Q: The target is a DUF309 domain-containing protein from Acidobacteriota.

Its sequence: MTANEQFQRGVALFNAHKFFEAHEAWEELWLLEPEPEKTFLQGLIQLAAAFHHYRRGNSRGAKSLLAAGLAKLERFPSRHRGLALEELRAQAAAWVLWLGGKDGRHPPPRPEVRVLSAKGGHPSRAVPEKMKPRKRRR

The starting nanobody: QVQLQESGGGLVQPGGSLRLSCAASGSTSHINDMGWYRQAPGKQRELVAAIDKFGTADYADSVKGRFTISRDNAKNTVYLQMNSLKPEDTAVYYCTADDWKRDKIYWGQGTQVTVSS

Predicted complex (target, then binder):
């Protein structure tokens, strides 16, 4: 499997909300890639890990990992490695705010990282279905 | 499976320091987060600190600024540096390793930390 195929497999898994599997796919690539892409992959890996924690009822850990991942991704252009990265960063920022808030608002839509078209179009996407935390309180 | 070996607990005066260590062995390839929990007599077990493979740490509010978690991935070992210890930090401290593939958190046997004059 080429590096690009491995990268795109992680994207597909993340968008299917298989966050553990996305984390694993990108981590395998992260082990082999040099900077600055190593930091970019770390950012994506931490976003996947954050949502995995969230689904397991660990909102505190999810917020910490989202914030760390977002900080890494903010070092990169709005379009990077074939992704609409600014859209992903905006989603992550909304989740960080929601996880840190005390207002009881609905969670943001499920996360999705959009793959840019080779034709250079600006595809619009419908807002994903809202995602609620799993209730696994002690 | 995964075995966790803790060390570094003991008795210390208020304001003192201790460094806990915990080494993971066995089937460690799927361990993601490592961390420390503590339990004082009559209280619920609580998170102290957790750390991911990249060194991103999460701390309980009660220990922020005093405790530092760190990790050596080559040794599968997690450390907890505890500074400015208070009597309220007295507890059994448990090492944890979170295996996401098996959906299982492994626990050490615990090490006693006592902060007393």
């Amino acid at each position: 499997m080429t590096a690009n195929e491995q990268f795109q497999r992680g994207v597909a898994l993340f968008n299917a909300h298989k966050f553990f599997e996305a984390h694993e796919a990108w981590e395998e690539l992260w082990l082999l890639e040099p900077e600055p892409e190593k930091t970019f992959l770390q950012g994506l890996i931490q976003l996947a890990a954050a949502f995995h924690h969230y689904r397991r009822g660990n909102s505190r850990g999810a917020k910490s990992l989202l914030a760390a991942g977002l900080a890494k991704l903010e070092r990169f252009p709005s379009r990077h490695r074939g992704l609409a990265l600014e859209e992903l960063r905006a989603q992550a920022a909304a989740w960080v705010l929601w996880l840190g808030g005390k207002d009881g608002r609905h969670p943001p839509p499920r996360p999705e990282v959009r793959v840019l078209s080779a034709k250079g179009g600006h595809p619009s996407r419908a807002v994903p279905e809202k995602m609620k935390p799993r209730k696994r309180r002690r | 499976q995964v075995q966790l070996q803790e060390s570094g607990g003991g008795l210390v005066q208020p304001g003192g320091s201790l460094r806990l260590s915990c080494a993971a062995s066995g089937s460690t390839s799927h361990i993601n987060d490592m961390g420390w929990y503590r339990q004082a007599p009559g209280k619920q077990r609580e998170l102290v600190a957790a750390i991911d493979k990249f060194g991103t740490a999460d701390y309980a509010d009660s220990v922020k600024g005093r405790f530092t978690i760190s990790r050596d991935n080559a040794k599968n070992t997690v450390y907890l540096q505890m500074n400015s210890l208070k009597p309220e930090d007295t507890a059994v401290y448990y090492c944890t390793a979170d295996d996401w593939k098996r959906d299982k958190i492994y626990w050490g046997q615990g090490t006693q930390v006592t902060v007393s004059s």

A: All structures and changes in binding discussed here are computed predictions, not laboratory measurements.

Q: The first mutant carries W100F and K101H in the nanobody's CDR3. W100 rests against target residues F20, H23, A49, H52 and H53, while K101 only grazes F20. What happens?

A: Predicted binding is about the same, so the starting design remains the parent, the best design so far and the base for new edits. F100 covers the same target residues as the tryptophan, and H101 settles against F20. A smaller aromatic ring seems adequate here, at least alongside H101.

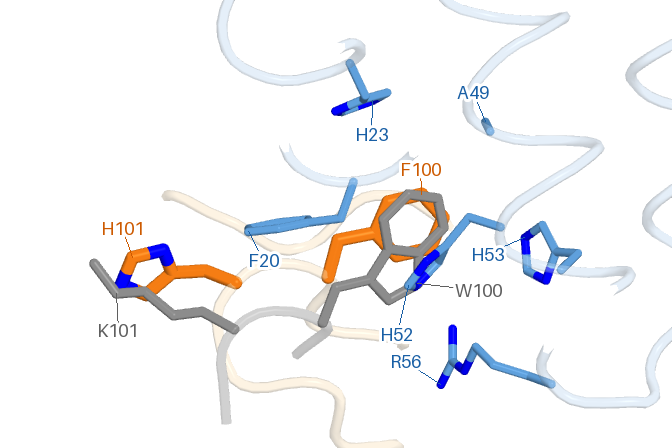
W100F and K101H near target F20, H23, H52 and H53, with old side chains in gray, new ones in orange and target residues in blue. These views use one predicted model apiece and draw its polar contacts as dashes; the discussion ignores those that don't recur across predictions.

Q: In CDR2, F54 nestles against the target's W30, Q42, I45 and Q46. What does F54I do?

A: This mutant is predicted to bind worse and is dropped. It has no reliable modelled pose, so its contacts are unknown. Isoleucine is still hydrophobic, which suggests that the site also depends on the size or flat shape of the phenyl ring.

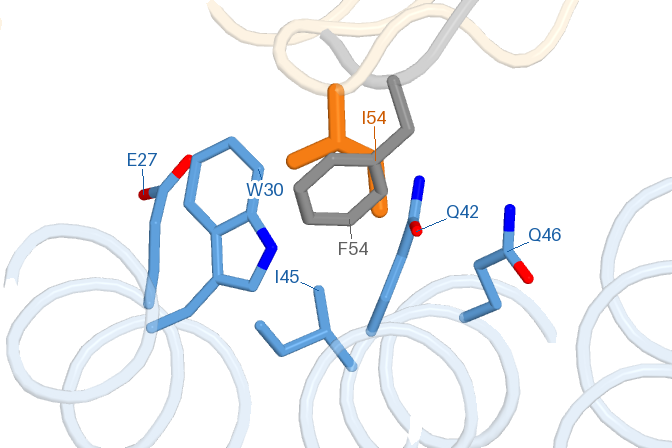
F54I beside target W30, Q42, I45 and Q46.

Q: What about F54L at that site, together with D33R in CDR1, where D33 hydrogen-bonds to target H53?

A: The pair is predicted to destabilize the complex greatly, and no dependable structure emerges. Leucine may replace the ring poorly, and the long, positive arginine may be a bad fit near H53, but their effects cannot be separated.

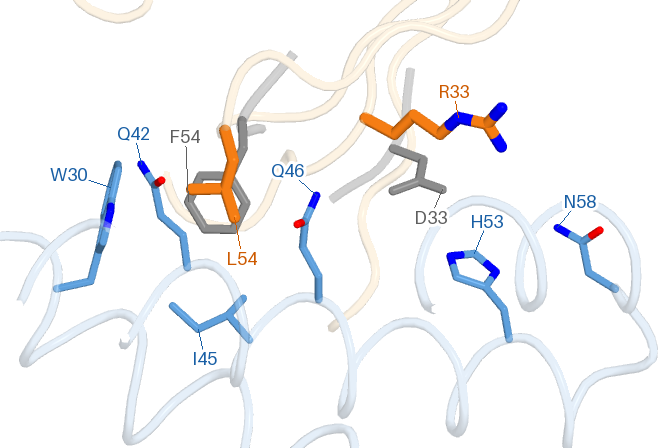
F54L and D33R with target W30, Q42, I45, Q46 and H53.

Q: How does W100M fare on the target patch around F20 and H52 that the tryptophan covers?

A: It is an about equally good predicted binder, and the parent stays. M100 touches target F20, A49 and H52 but gives up H23 and H53. A flexible nonpolar chain apparently covers enough of the patch in this background.

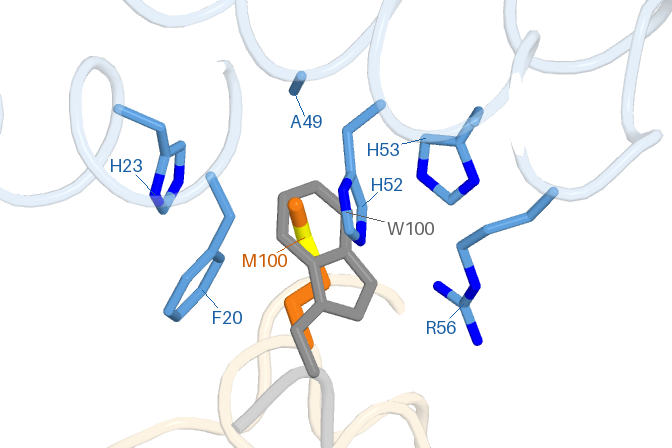
W100M among target F20, H23, A49, H52 and H53.

Q: The binder's N32, in CDR1, hydrogen-bonds to target H23. What comes of N32D?

A: There is little change in predicted binding, and the edit is not kept. The hydrogen bond goes, and D32 lies near the target's E24 and E27, which share its negative charge. Both changes look unfavorable, so the contacts do not explain the tolerance.

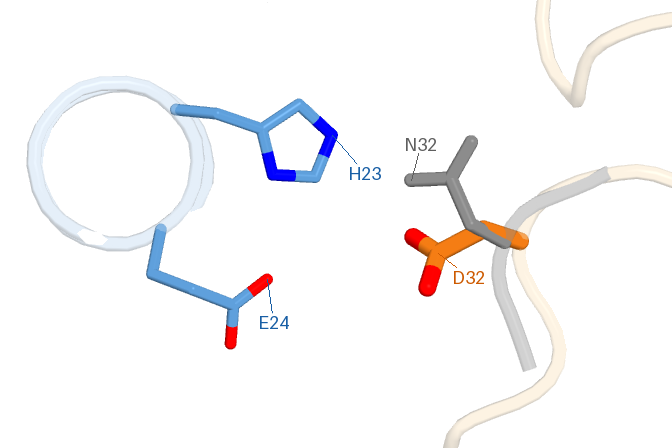
N32D next to target H23 and E24.

Q: And W100N, replacing the ring that lies on target F20, H23, A49, H52 and H53?

A: That mutant is a far poorer predicted binder, with no trustworthy pose. Phenylalanine and methionine are tolerated in this parent, so asparagine is probably too short and polar to cover the patch.

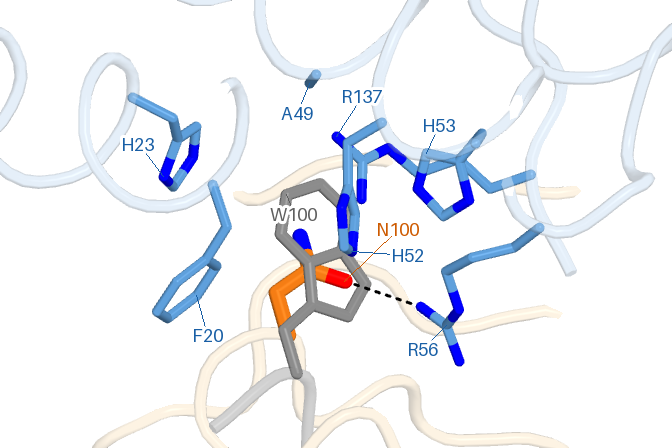
W100N with target F20, H23, A49, H52 and H53.

Q: D58 in the binder's CDR2 lies against target R60 and S64, making a salt bridge to the first and a hydrogen bond to the second. What does D58Y do?

A: It is predicted to bind far better and becomes the parent. Y58 spreads over target R60, G61, S64 and L65 and hydrogen-bonds to target N58, while the backbone of binder A57 gains a hydrogen bond to S64. Glycine leaves room on a helix surface, and a broad ring lying over G61 plausibly repays the lost salt bridge.

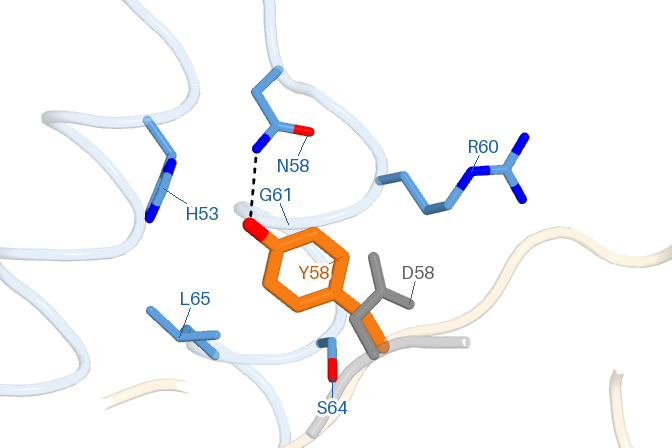
D58Y beside target N58, R60, G61, S64 and L65.

Q: With Y58 in place, W100 still covers the target patch that includes F20 and H53. What does W100M do now?

A: Here it is predicted to destabilize the complex, so tryptophan stays. M100 reaches target F20, H23, A49 and H52 but not H53, and the hydrogen bond from binder A57 to target S64 disappears. The same edit loses H53 without a clear penalty in the starting design, so its cost seems to depend on the rest of the interface.

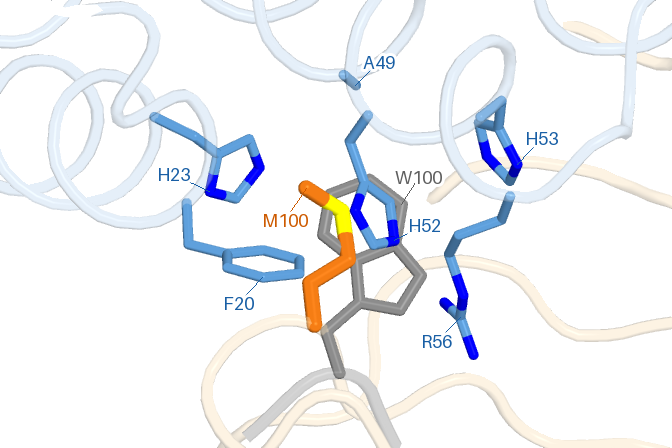
W100M in the Y58 parent, with target F20, H23, A49, H52 and H53.

Q: Another mutant joins Y58Q with D98F. Y58 lies along the target helix around G61, and D98, in CDR3, forms a salt bridge with target R56. How does it compare?

A: It is predicted to bind much worse and cannot be placed on the target with confidence. Losing the ring at 58, losing the charge at 98 or adding bulk there could each contribute.

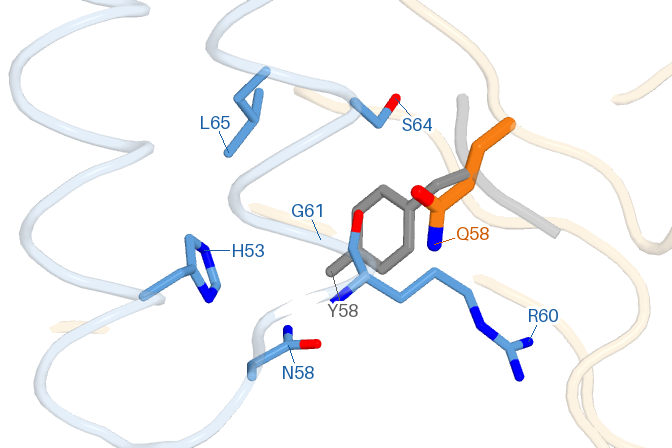
Y58Q near target N58, R60, G61, S64 and L65.

Q: What of N32H with D98V? In this parent, N32 only brushes target H23, and D98 pairs with target R56.

A: The result is a much poorer predicted binder. H32 does lean on H23, but V98 finds no consistent partner on the target. The missing aspartate is a reasonable suspect, though neither edit is tested alone.

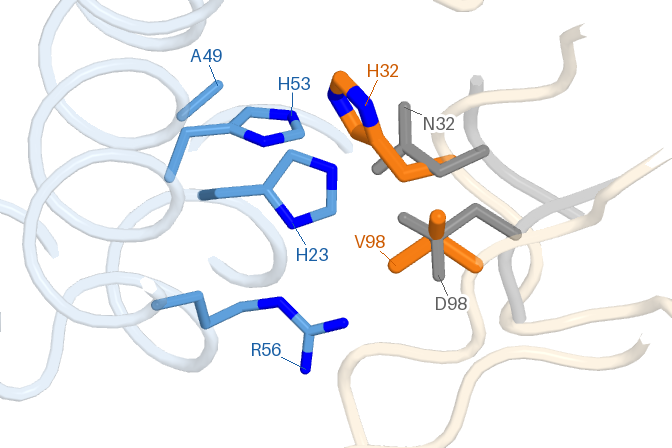
N32H and D98V with target H23, A49, H53 and R56.

Q: F54 sits by target W30 and I45, and W100 by target F20 and H52. What follows from F54L plus W100S?

A: Together they are predicted to destabilize the complex severely, leaving the pose uncertain. Serine is small and polar, like asparagine at that position earlier, and leucine again removes the ring at 54. Either site, or both, may suffer.

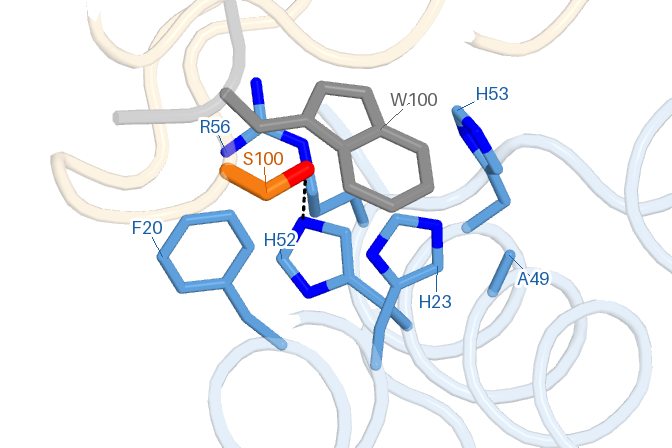
W100S among target F20, H23, A49, H52 and H53.

Q: The binder's K53, in CDR2, forms a salt bridge with target E27, and K101 just reaches target F20. How do K53R and K101H fare?

A: This mutant is predicted to bind worse. R53 keeps the salt bridge and also lies against E27, while H101 makes only glancing contact with F20. These contacts offer no clear reason for the decline.

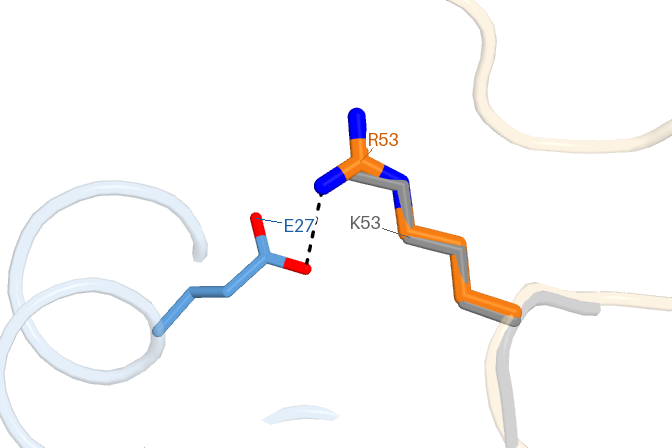
K53R beside target E27.

Q: What about F54S and A57Y? F54 occupies the site by target W30, and the A57 backbone hydrogen-bonds to target S64.

A: They make a far poorer predicted binder, with no reliable placement. Serine would leave most of the phenyl ring's space empty, in keeping with the other losses at 54, although the bulky tyrosine at 57 may share the blame.

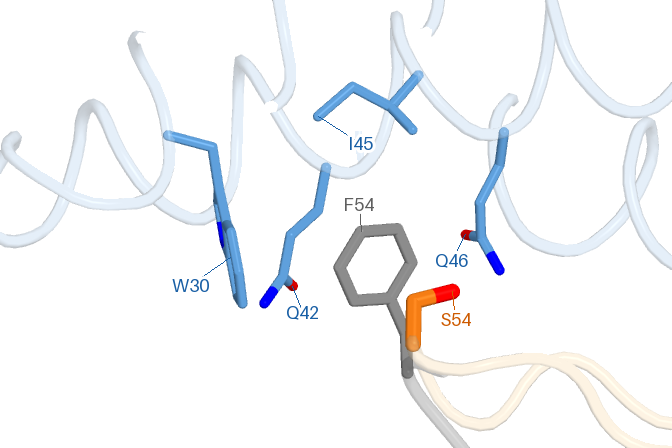
F54S, with the mutant laid onto the parent's pose, near target W30, Q42, I45 and Q46.

Q: And F54E alone, where the ring meets target W30, Q42, I45 and Q46?

A: It is predicted to bind far worse, and again the pose is unresolved. A likely reason is that glutamate both removes the aromatic surface and brings a charge next to nonpolar W30 and I45, where shedding water would be costly.

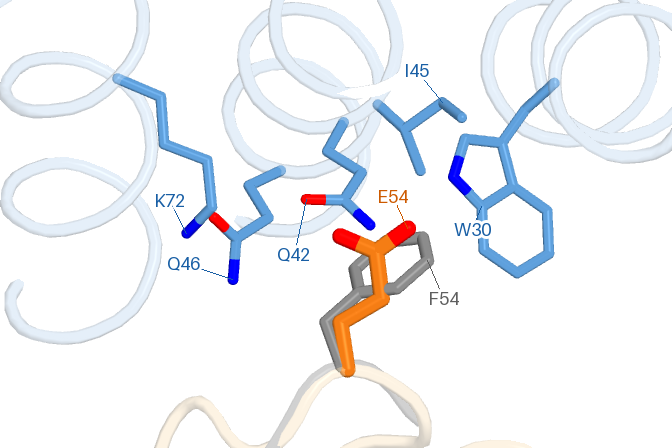
F54E, overlaid on the parent's pose, with target W30, Q42, I45, Q46 and K72.

Q: Y58 covers the target helix around G61 and bonds to target N58, while W100 covers the F20 patch. What do Y58L and W100T do?

A: The combination is predicted to destabilize the complex strongly, and there is no dependable pose to inspect. Leucine lacks tyrosine's flat ring and hydroxyl, and threonine is probably too small and polar for position 100. The share of each is unknown.

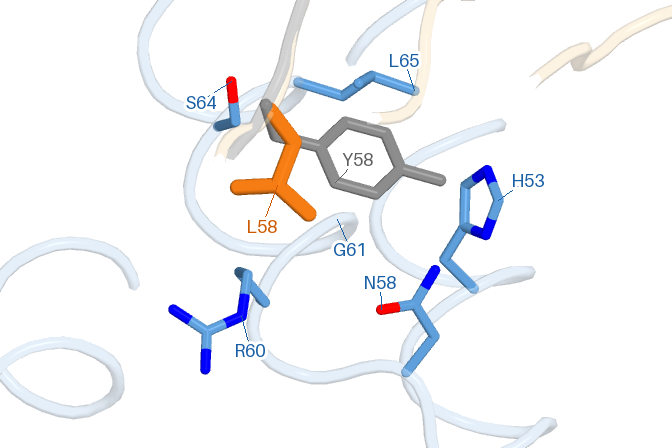
Y58L, superposed on the parent's pose, beside target N58, R60, G61, S64 and L65.

Q: How about D33L with W100M? D33 hydrogen-bonds to target H53, which W100 also touches along with the rest of its patch.

A: This mutant is predicted to bind far better and becomes the parent. L33 rests on target H53, and M100 covers F20, H23, A49 and H52. Binder H30 and N32 gain hydrogen bonds to target E24 and H53 respectively, and framework residue L47 meets target R60. In exchange, the binder loses the A57 bond to S64, the Y58 contact with L65 and the D98 salt bridge to R56.

Since W100M alone is a poorer predicted binder on the same parent, D33L makes the difference. Leucine may supply the nonpolar cover for H53 that methionine leaves off. Whether it would also help beside W100 is untested.

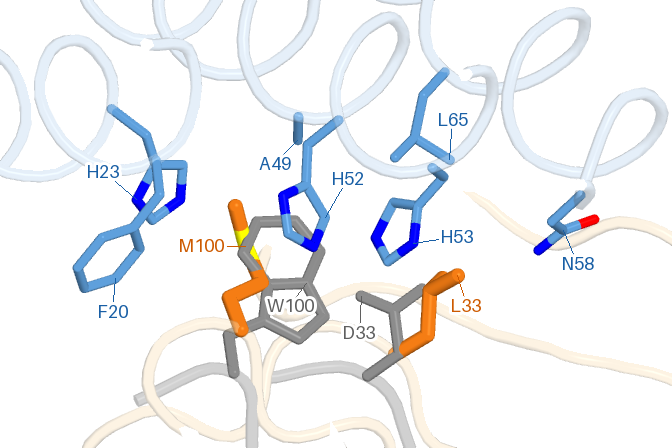
W100M and D33L with target F20, H23, A49, H52 and H53.

Q: Which design is best overall?

A: The one carrying D33L, D58Y and W100M. It is a far better predicted binder than the start, and its interface is modelled with confidence.

Its sequence: QVQLQESGGGLVQPGGSLRLSCAASGSTSHINLMGWYRQAPGKQRELVAAIDKFGTAYYADSVKGRFTISRDNAKNTVYLQMNSLKPEDTAVYYCTADDMKRDKIYWGQGTQVTVSS

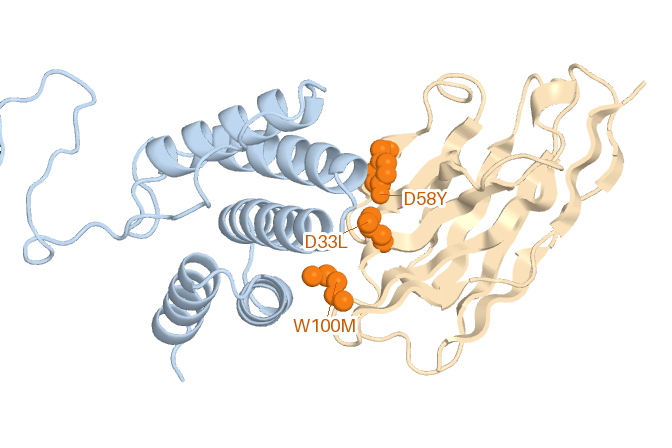
The whole final complex, with the target in pale blue, the binder in pale orange and the side chains changed by D33L, D58Y and W100M as orange spheres.

Q: What does this target want from a binder?

A: The predictions favor aromatic or nonpolar cover for its helical surface. In the binder's CDR2, that means phenylalanine at 54 against target W30, Q42, I45 and Q46, and tyrosine at 58 over target R60, G61 and S64. At binder position 100 they favor a large nonpolar side chain on target F20, A49 and H52, with the best result coming from methionine paired with leucine at 33 on target H53.

Polar contacts surround these sites in the final model: binder D52 and T56 bond to target Q46, K53 pairs with target E27, and D103 with target R56. No mutant isolates their contributions.

The predictions disfavor replacing F54, even with hydrophobic isoleucine, and putting small polar residues at 100. Mutants with arginine at 33 or 53, or with Y58 or D98 replaced, are also poorer predicted binders, though that evidence comes only from paired edits. Because one edit can be neutral, harmful or part of a gain depending on its background, residues that touch the same target side chain are best judged together.